The binder covered a patch on a MarR family transcriptional regulator from Burkholderiaceae. Two helical stretches of the target formed most of this surface, offering a methionine and a cysteine among charged and polar side chains, with loop residues alongside.

Target sequence: MDDFFSARTGHRVSETQQDSFHTMPVSELSAKQQMVMDCFDSPETLLAREDISARTNLKLSSVCGRARELLDAERLAKRGTRKCTATGKSQELLGLPVA

Starting design, a minibinder of 63 residues: PPLSEEDREEIKRLLERLPPEGGELKELIEIWLRAAEEGEIDVSRESVSFKLRMLRKRIEEAQ

In silico complex, binder last:
């Protein structure tokens, strides 16, 4: 609510701000989204959702939701798989988008 | 294992140095600290190292 009104500053720049508003969310990232993004400190970092949950102490369900949002926003990308030796299941790896 | 007193104090010092924009992050880490002190979560060396690294990076970026 208040963030809505605090973004309004000058006259006649609202049209330009609207264009920027459409390309950027009203807020950049939530605290949980930021914490997830902070796990990826280099282009080479690849982590499963379980790895992110262990580092952040966020519940796995919370990590999954934030990862979905970040994948949809193209802030993260699916960049491979890793086989969990304990379960035999493939774990999807996330990383920073690279060209 | 429980969060060491040394790490707890360091995290608290770093939280006080966060820029005003870090208020949501500060709240989240404070909740985490309380849960760790009360034994409600498992605290690993990796998790502590991550919190320290994250906080230091945020403070450095604000300078």
């Amino acid at each position: 609510m208040d963030d809505f009104f605090s973004a309004r500053t000058g006259h006649r720049v609202s049209e330009t701000q609207q264009d920027s508003f459409h390309t950027m969310p009203v807020s950049e990232l939530s605290a949980k989204q930021q914490m997830v993004m902070d796990c990826f400190d280099s282009p080479e970092t690849l982590l499963a959702r379980e790895d992110i949950s262990a580092r952040t102490n966020l519940k796995l369900s919370s990590v999954c939701g934030r990862a979905r949002e970040l994948l949809d926003a193209e802030r993260l990308a699916k960049r491979g798989t890793r086989k969990c030796t304990a379960t035999g299941k493939s774990q999807e790896l996330l990383g920073l988008p690279v060209a | 294992p429980p969060l060491s007193e040394e790490d707890r104090e360091e995290i608290k010092r770093l939280l006080e140095r966060l820029p005003p924009e870090g208020g949501e992050l500060k709240e989240l880490i404070e909740i985490w600290l309380r849960a760790a002190e009360e034994g409600e979560i498992d605290v690993s060396r990796e998790s502590v190292s991550f919190k320290l690294r994250m906080l230091r990076k945020r403070i450095e970026e604000a300078q």

At the outset, the binder's second helix laid Leu28 against target Ala31, Lys32 and Met35. Its third helix placed Phe50 and Met54 against target Met35 and Asp38, and made polar contacts with Asp38, Asp41 and the stretch from Arg55 to Asn57. Each trial altered the template, meaning the best design up to that point. All structures came from modelling, and their effects on binding were computed, not measured.

## Trial 1: F50M

With F50M, predicted binding was much weaker. Phe50, on the binder's third helix, had packed against target Met35, Asp38, Cys39, Arg55 and Thr56. The methionine variant had no reliable bound arrangement, so its contacts could not be read. Methionine is also hydrophobic, but a flexible chain probably could not replace a broad, rigid ring.

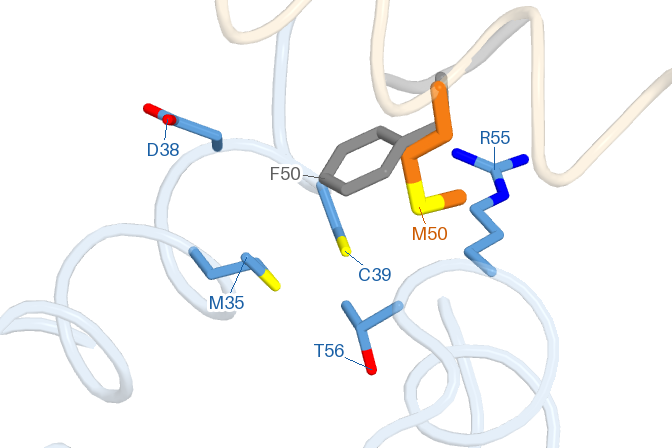
F50M overlaid on the template's pose near target Met35, Asp38, Cys39, Arg55 and Thr56, with the old side chain gray, the new one orange and target residues blue. These views use one predicted model apiece and draw its polar contacts as dashes; the description keeps to bonds found in a majority of the models.

## Trial 2: S47W

S47W was predicted to be severely damaging. Ser47, a turn earlier on the same helix, had hydrogen-bonded to target Asn57 and the backbone of Arg55. With tryptophan there, the binder could not be placed with confidence. A large indole plausibly crowded a spot where a small polar group had approached the target's main chain.

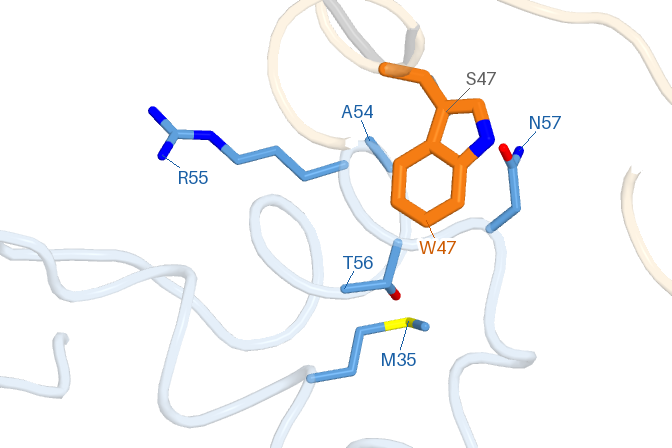
S47W overlaid on the template's pose beside target Ala54, Arg55, Thr56 and Asn57.

## Trial 3: R58E

Predicted affinity was far lower after R58E. Near the end of the binder's third helix, Arg58 had formed a salt bridge with target Asp38. No dependable complex emerged for the variant. Reversing the charge would have turned an attraction into a repulsion between carboxylates, a likely reason for the loss.

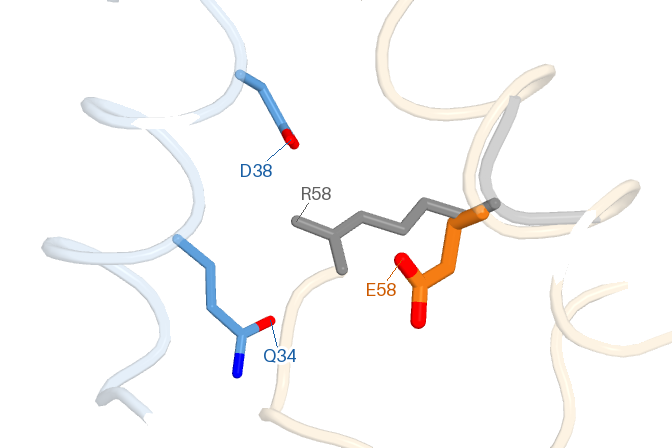
R58E overlaid on the template's pose near target Gln34 and Asp38.

## Trial 4: F50S

F50S was predicted to be strongly deleterious, and the binder's placement was again uncertain. Serine is short and polar, so it could hardly span the surface that Phe50 had covered between target Met35 and Thr56. Together with the methionine result, this suggested that the site needed both nonpolar bulk and a suitable shape.

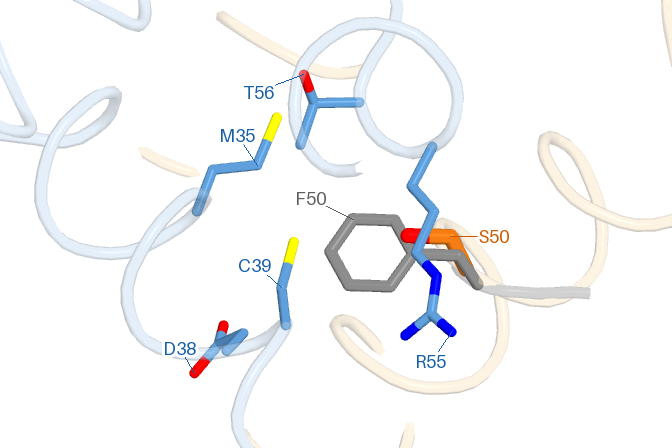
F50S overlaid on the template's pose near target Met35, Asp38, Cys39, Arg55 and Thr56.

## Trial 5: I29W

I29W made predicted binding weaker. Ile29, on the binder's second helix, had only grazed target Met35. Tryptophan packed against that methionine, as did binder Leu25, but binder Phe50 and Met54 both lost contact with it. The large ring seemed to gain its contact at the expense of existing packing, a poor exchange.

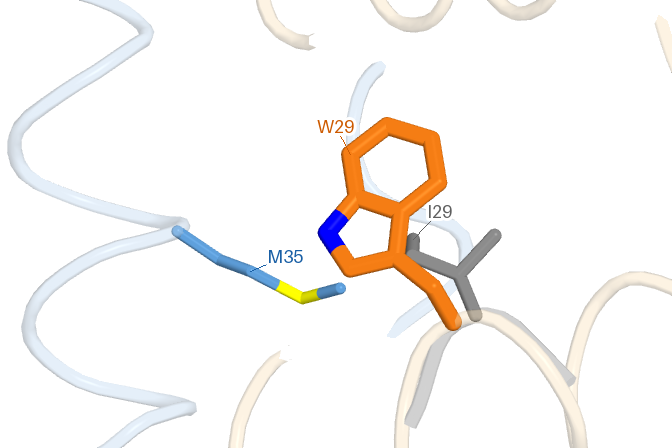
I29W shown with target Met35.

## Trial 6: L28Q

For L28Q, predicted affinity was much lower. Binder Leu28 had rested on target Ala31, Lys32 and Met35, where a methyl group, a lysine's hydrocarbon stem and a thioether offered a nonpolar surface. The variant yielded no trustworthy pose. Glutamine is close to leucine in size, but burying its amide there was probably costly.

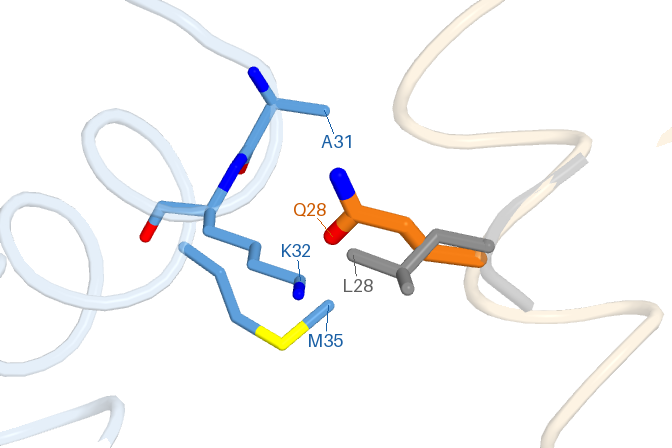
L28Q overlaid on the template's pose against target Ala31, Lys32 and Met35.

## Trial 7: R58F

R58F was predicted to be highly damaging. It removed the binder arginine that had paired with target Asp38, and the modelling did not settle on a bound position. A phenyl ring has neither a charge nor a hydrogen-bond donor, so it presumably left the carboxylate without a partner.

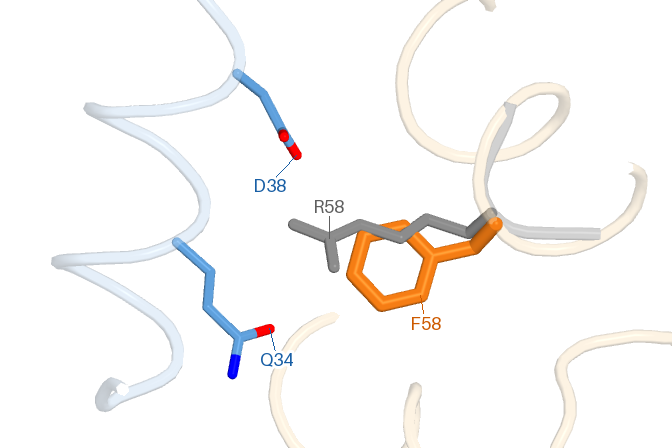
R58F overlaid on the template's pose near target Gln34 and Asp38.

## Trial 8: R58H

Predicted binding was much stronger with R58H. In place of the arginine's salt bridge, His58 hydrogen-bonded to target Asp38 and packed against Gln34. Binder Lys57 picked up a salt bridge to Asp38, while binder Lys51 lost its hydrogen bonds to target Asn57 and the Arg55 backbone.

Histidine may have suited the site because it combined a compact ring with a donor for the aspartate, something neither glutamate nor phenylalanine offered. This variant became the template.

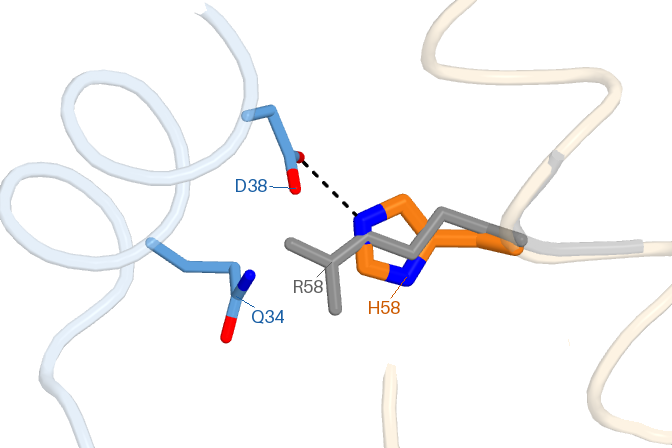
R58H shown with target Gln34 and Asp38.

## Trial 9: I41Q

I41Q lowered predicted affinity. In the loop before the binder's third helix, Ile41 had packed against target Asn57, whereas glutamine made no lasting contact. Binder Lys51 regained the two hydrogen bonds it had just lost, and Glu46 packed against target Arg55, but these did not compensate. The isoleucine's nonpolar bulk may have helped seat the loop.

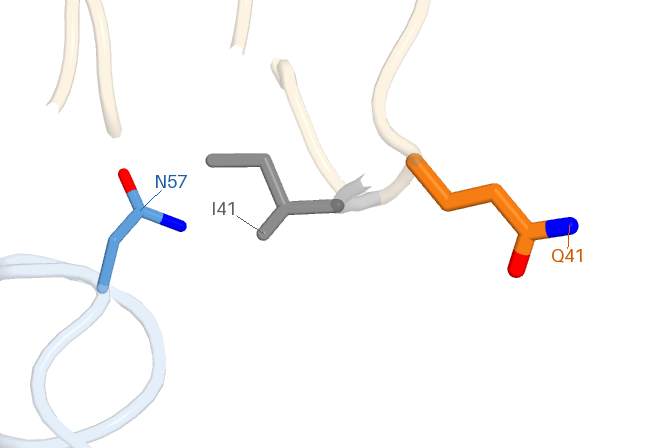
I41Q shown with target Asn57.

## Trial 10: S47N + S49D

S47N + S49D was predicted to be beneficial. Binder Ser47 had hydrogen-bonded to target Asn57 and the Arg55 backbone. Asn47 bonded to the backbones of both Ala54 and Arg55, and packed against Asn57. Position 49, also on the third helix, had no steady target contact as either residue. Elsewhere, binder Ile41, Glu46 and Lys51 gained packing against target Phe4, Arg55 and Met35, respectively.

A short amide is well suited to exposed main-chain groups, but neither substitution was tested alone, so the credit belonged to the pair. Both were carried into the template.

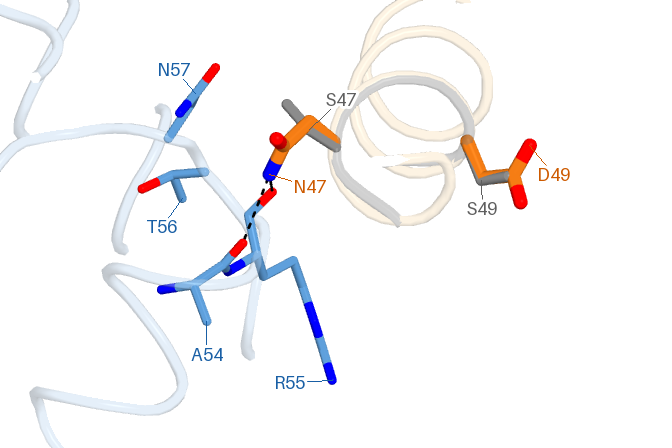
S47N + S49D near target Ala54, Arg55, Thr56 and Asn57, with the previous binder overlaid on the new pose.

## Trial 11: E24G + N47Q

After E24G + N47Q, predicted binding was weaker. Binder Glu24, on the second helix, had brushed target Ser30 and Ala31, and glycine brushed only Ala31. Gln47 kept the hydrogen bond to the Ala54 backbone and the packing on Asn57, but lost the bond to Arg55. Binder Ile41 also left target Phe4. The longer amide may have fitted less well, or glycine may have loosened the helix; the trial could not separate the two.

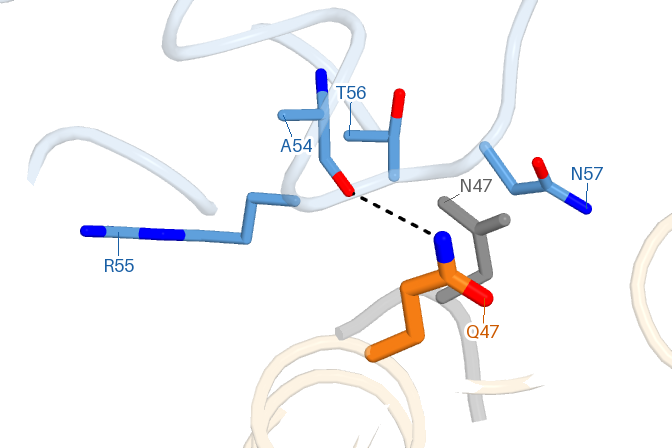
N47Q shown with target Ala54, Arg55, Thr56 and Asn57.

## Trial 12: G22L

G22L was predicted to be advantageous. Position 22 lay in the loop before the binder's second helix, and neither glycine nor leucine made steady contact with the target. The one gain was packing between binder Ile29 and target Met35. Leucine might have restricted the loop and adjusted the helix, although the contacts did not establish a cause. The template now included Leu22.

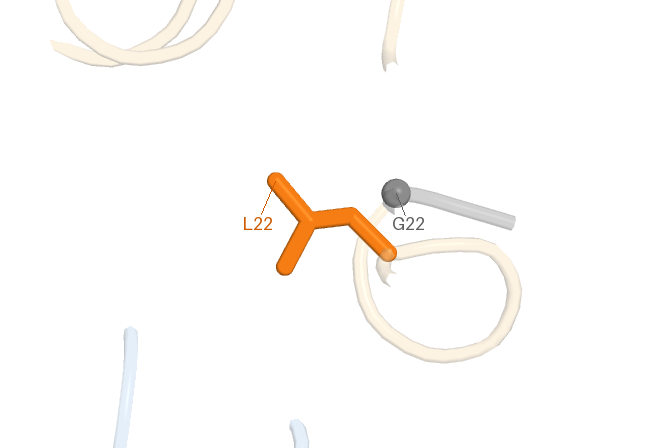
G22L, with no target residue close enough to be drawn.

## Trial 13: L28V + H58Y

Predicted affinity fell sharply with L28V + H58Y. Binder Leu28 had by now been touching target Phe4, Phe5, Ala31, Lys32 and Met35, and the shorter valine reached only Ala31. Tyr58 packed against and hydrogen-bonded to both Gln34 and Asp38, adding a bond to Gln34 that histidine had lacked. Binder Glu24 gained contact with Ala31, while Ile29 lost Met35. The reduced packing at position 28 was a plausible cause, but a cost from tyrosine could not be excluded.

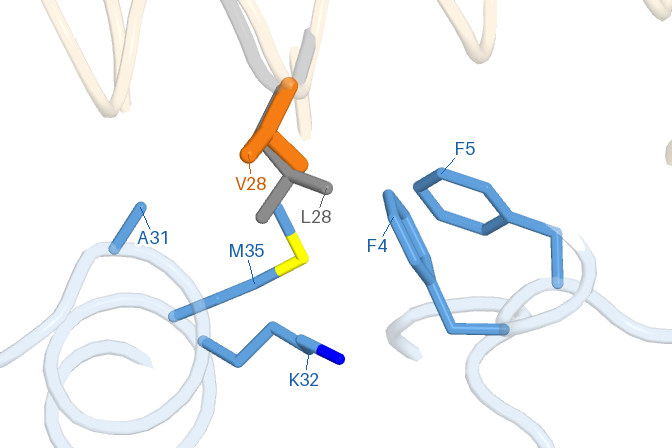
L28V shown with target Phe4, Phe5, Ala31, Lys32 and Met35.

## Trial 14: F50A + H58N

F50A + H58N was predicted to be severely deleterious, and no credible complex was obtained. Alanine removed the binder ring that had lain across target Met35, Asp38, Cys39, Arg55 and Thr56. Asparagine replaced the histidine facing Gln34 and Asp38. Earlier results made the loss of Phe50 a likely contributor, leaving the effect of Asn58 unknown.

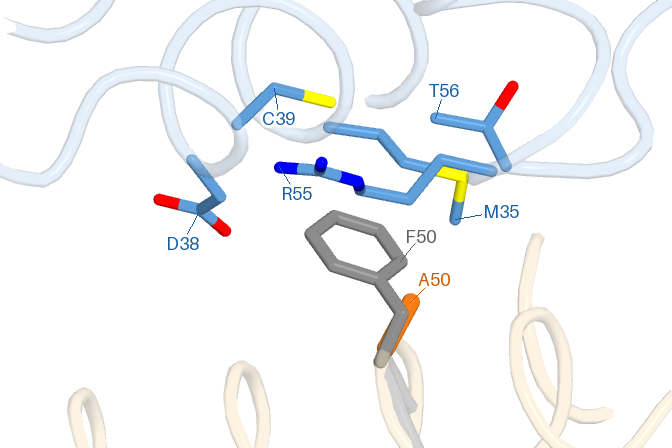
F50A overlaid on the template's pose near target Met35, Asp38, Cys39, Arg55 and Thr56.

## Trial 15: L25R

L25R left predicted binding far weaker. Leu25, on the binder's second helix, had lightly touched target Ala31, Gln34, Met35 and Asp38. Arginine formed a salt bridge with Asp38, and both hydrogen-bonded to and packed against Gln34. Meanwhile, binder Leu28 and Trp32 lost target Phe5, and Ile29 lost Met35. A long charged group may have disturbed the nonpolar packing nearby, while approaching residues that His58 already engaged.

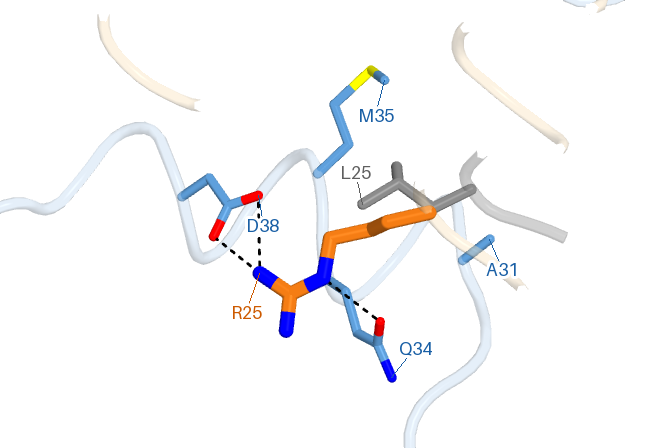
L25R shown with target Ala31, Gln34, Met35 and Asp38.

## Trial 16: I31M

I31M was predicted to be neutral. Ile31, on the binder's second helix, had packed against target Asp2, while methionine found no steady partner. Binder Leu28 and Trp32 also lost target Phe5. These contacts with the target's N-terminal loop therefore appeared to matter little, making the Phe5 losses an unlikely explanation for the previous trial. The template kept Ile31.

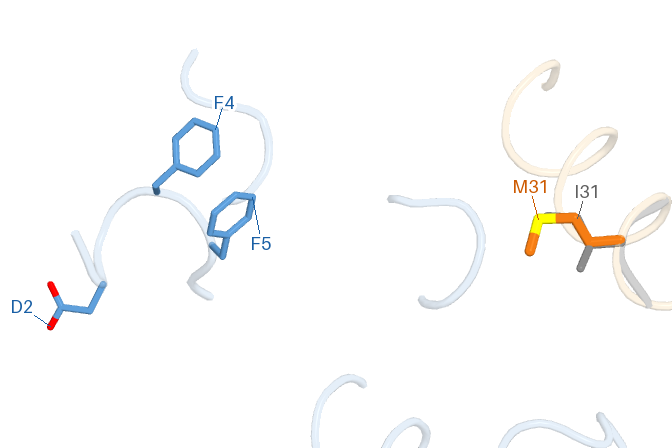
I31M shown with target Asp2, Phe4 and Phe5.

## Trial 17: F50Y

With F50Y, predicted affinity was lower. Tyrosine retained all the packing partners of binder Phe50 and added a hydrogen bond to the backbone of target Met35. Binder Leu25 gained packing on Met35, but Ile29 lost it and Leu28 lost Phe5. Keeping the ring seemed to preserve the binding mode, yet the new bond may not have repaid the cost of accommodating a hydroxyl and stripping away its water.

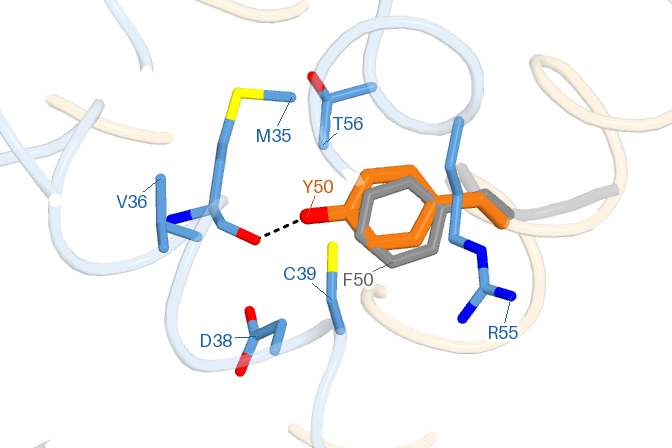
F50Y shown with target Met35, Val36, Asp38, Cys39, Arg55 and Thr56.

## Trial 18: I29F + E40K

I29F + E40K was predicted to be very damaging. Binder Phe29 packed against target Met35, as isoleucine had. In the binder's loop, Glu40 had skimmed target Met1, Ala7 and Arg8, whereas lysine held no contact. Binder Trp32 and Lys51 gained hydrogen bonds to target Asn57, and Met54 gained packing on Gln34. However, binder Asp42 lost its backbone bond to Asn57, Glu46 its packing on Arg55, and Trp32 its contact with Phe5. Extra bulk at position 29 or a positive charge near target Arg8 could each have been responsible.

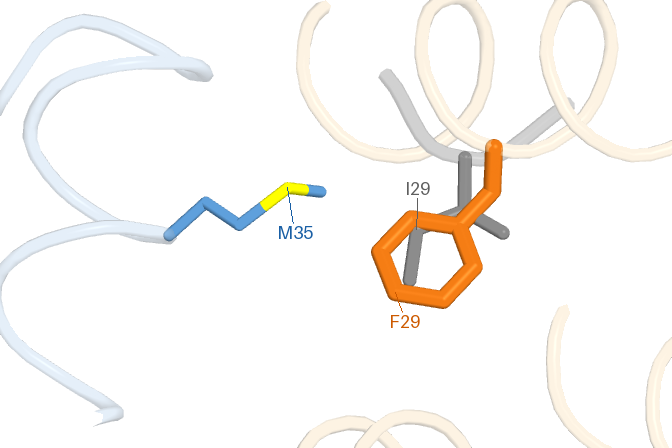
I29F shown with target Met35.

## What the target wanted

The best design was the template from trial 12, carrying G22L + S47N + S49D + R58H. Its interface was modelled with confidence, and its predicted binding was much stronger than that of the starting design.

Final design: PPLSEEDREEIKRLLERLPPELGELKELIEIWLRAAEEGEIDVSRENVDFKLRMLRKHIEEAQ

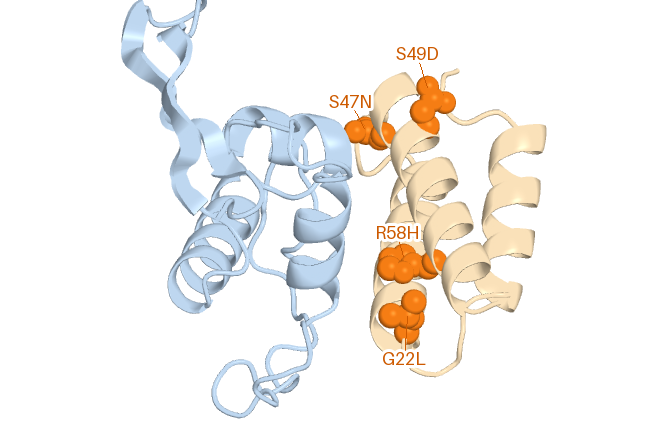
The whole final complex, with the target pale blue, the binder pale orange and the side chains that differ from the start as orange spheres.

The predictions favored a nonpolar center around target Met35. Binder position 50 needed an aromatic ring, with phenylalanine ahead of tyrosine, and position 28 did best with leucine. Ile29 and Met54 added packing on the same methionine, while Leu25 and Ile41 were preferred to the polar replacements tried.

Around that center, the predictions favored compact hydrogen-bonding side chains: histidine at binder position 58 for target Gln34 and Asp38, and asparagine at 47, tested together with Asp49, for the backbone of Ala54 and Arg55. Leucine at 22 helped without a steady target contact, and position 31 tolerated methionine.

The choices to avoid, by these predictions, were smaller or more polar residues at binder positions 28 and 50, large rings at 29 and 47, glutamate or phenylalanine at 58, and arginine at 25. An added hydrogen bond or salt bridge was not enough in itself, and the predictions favored keeping the snug fit around target Met35.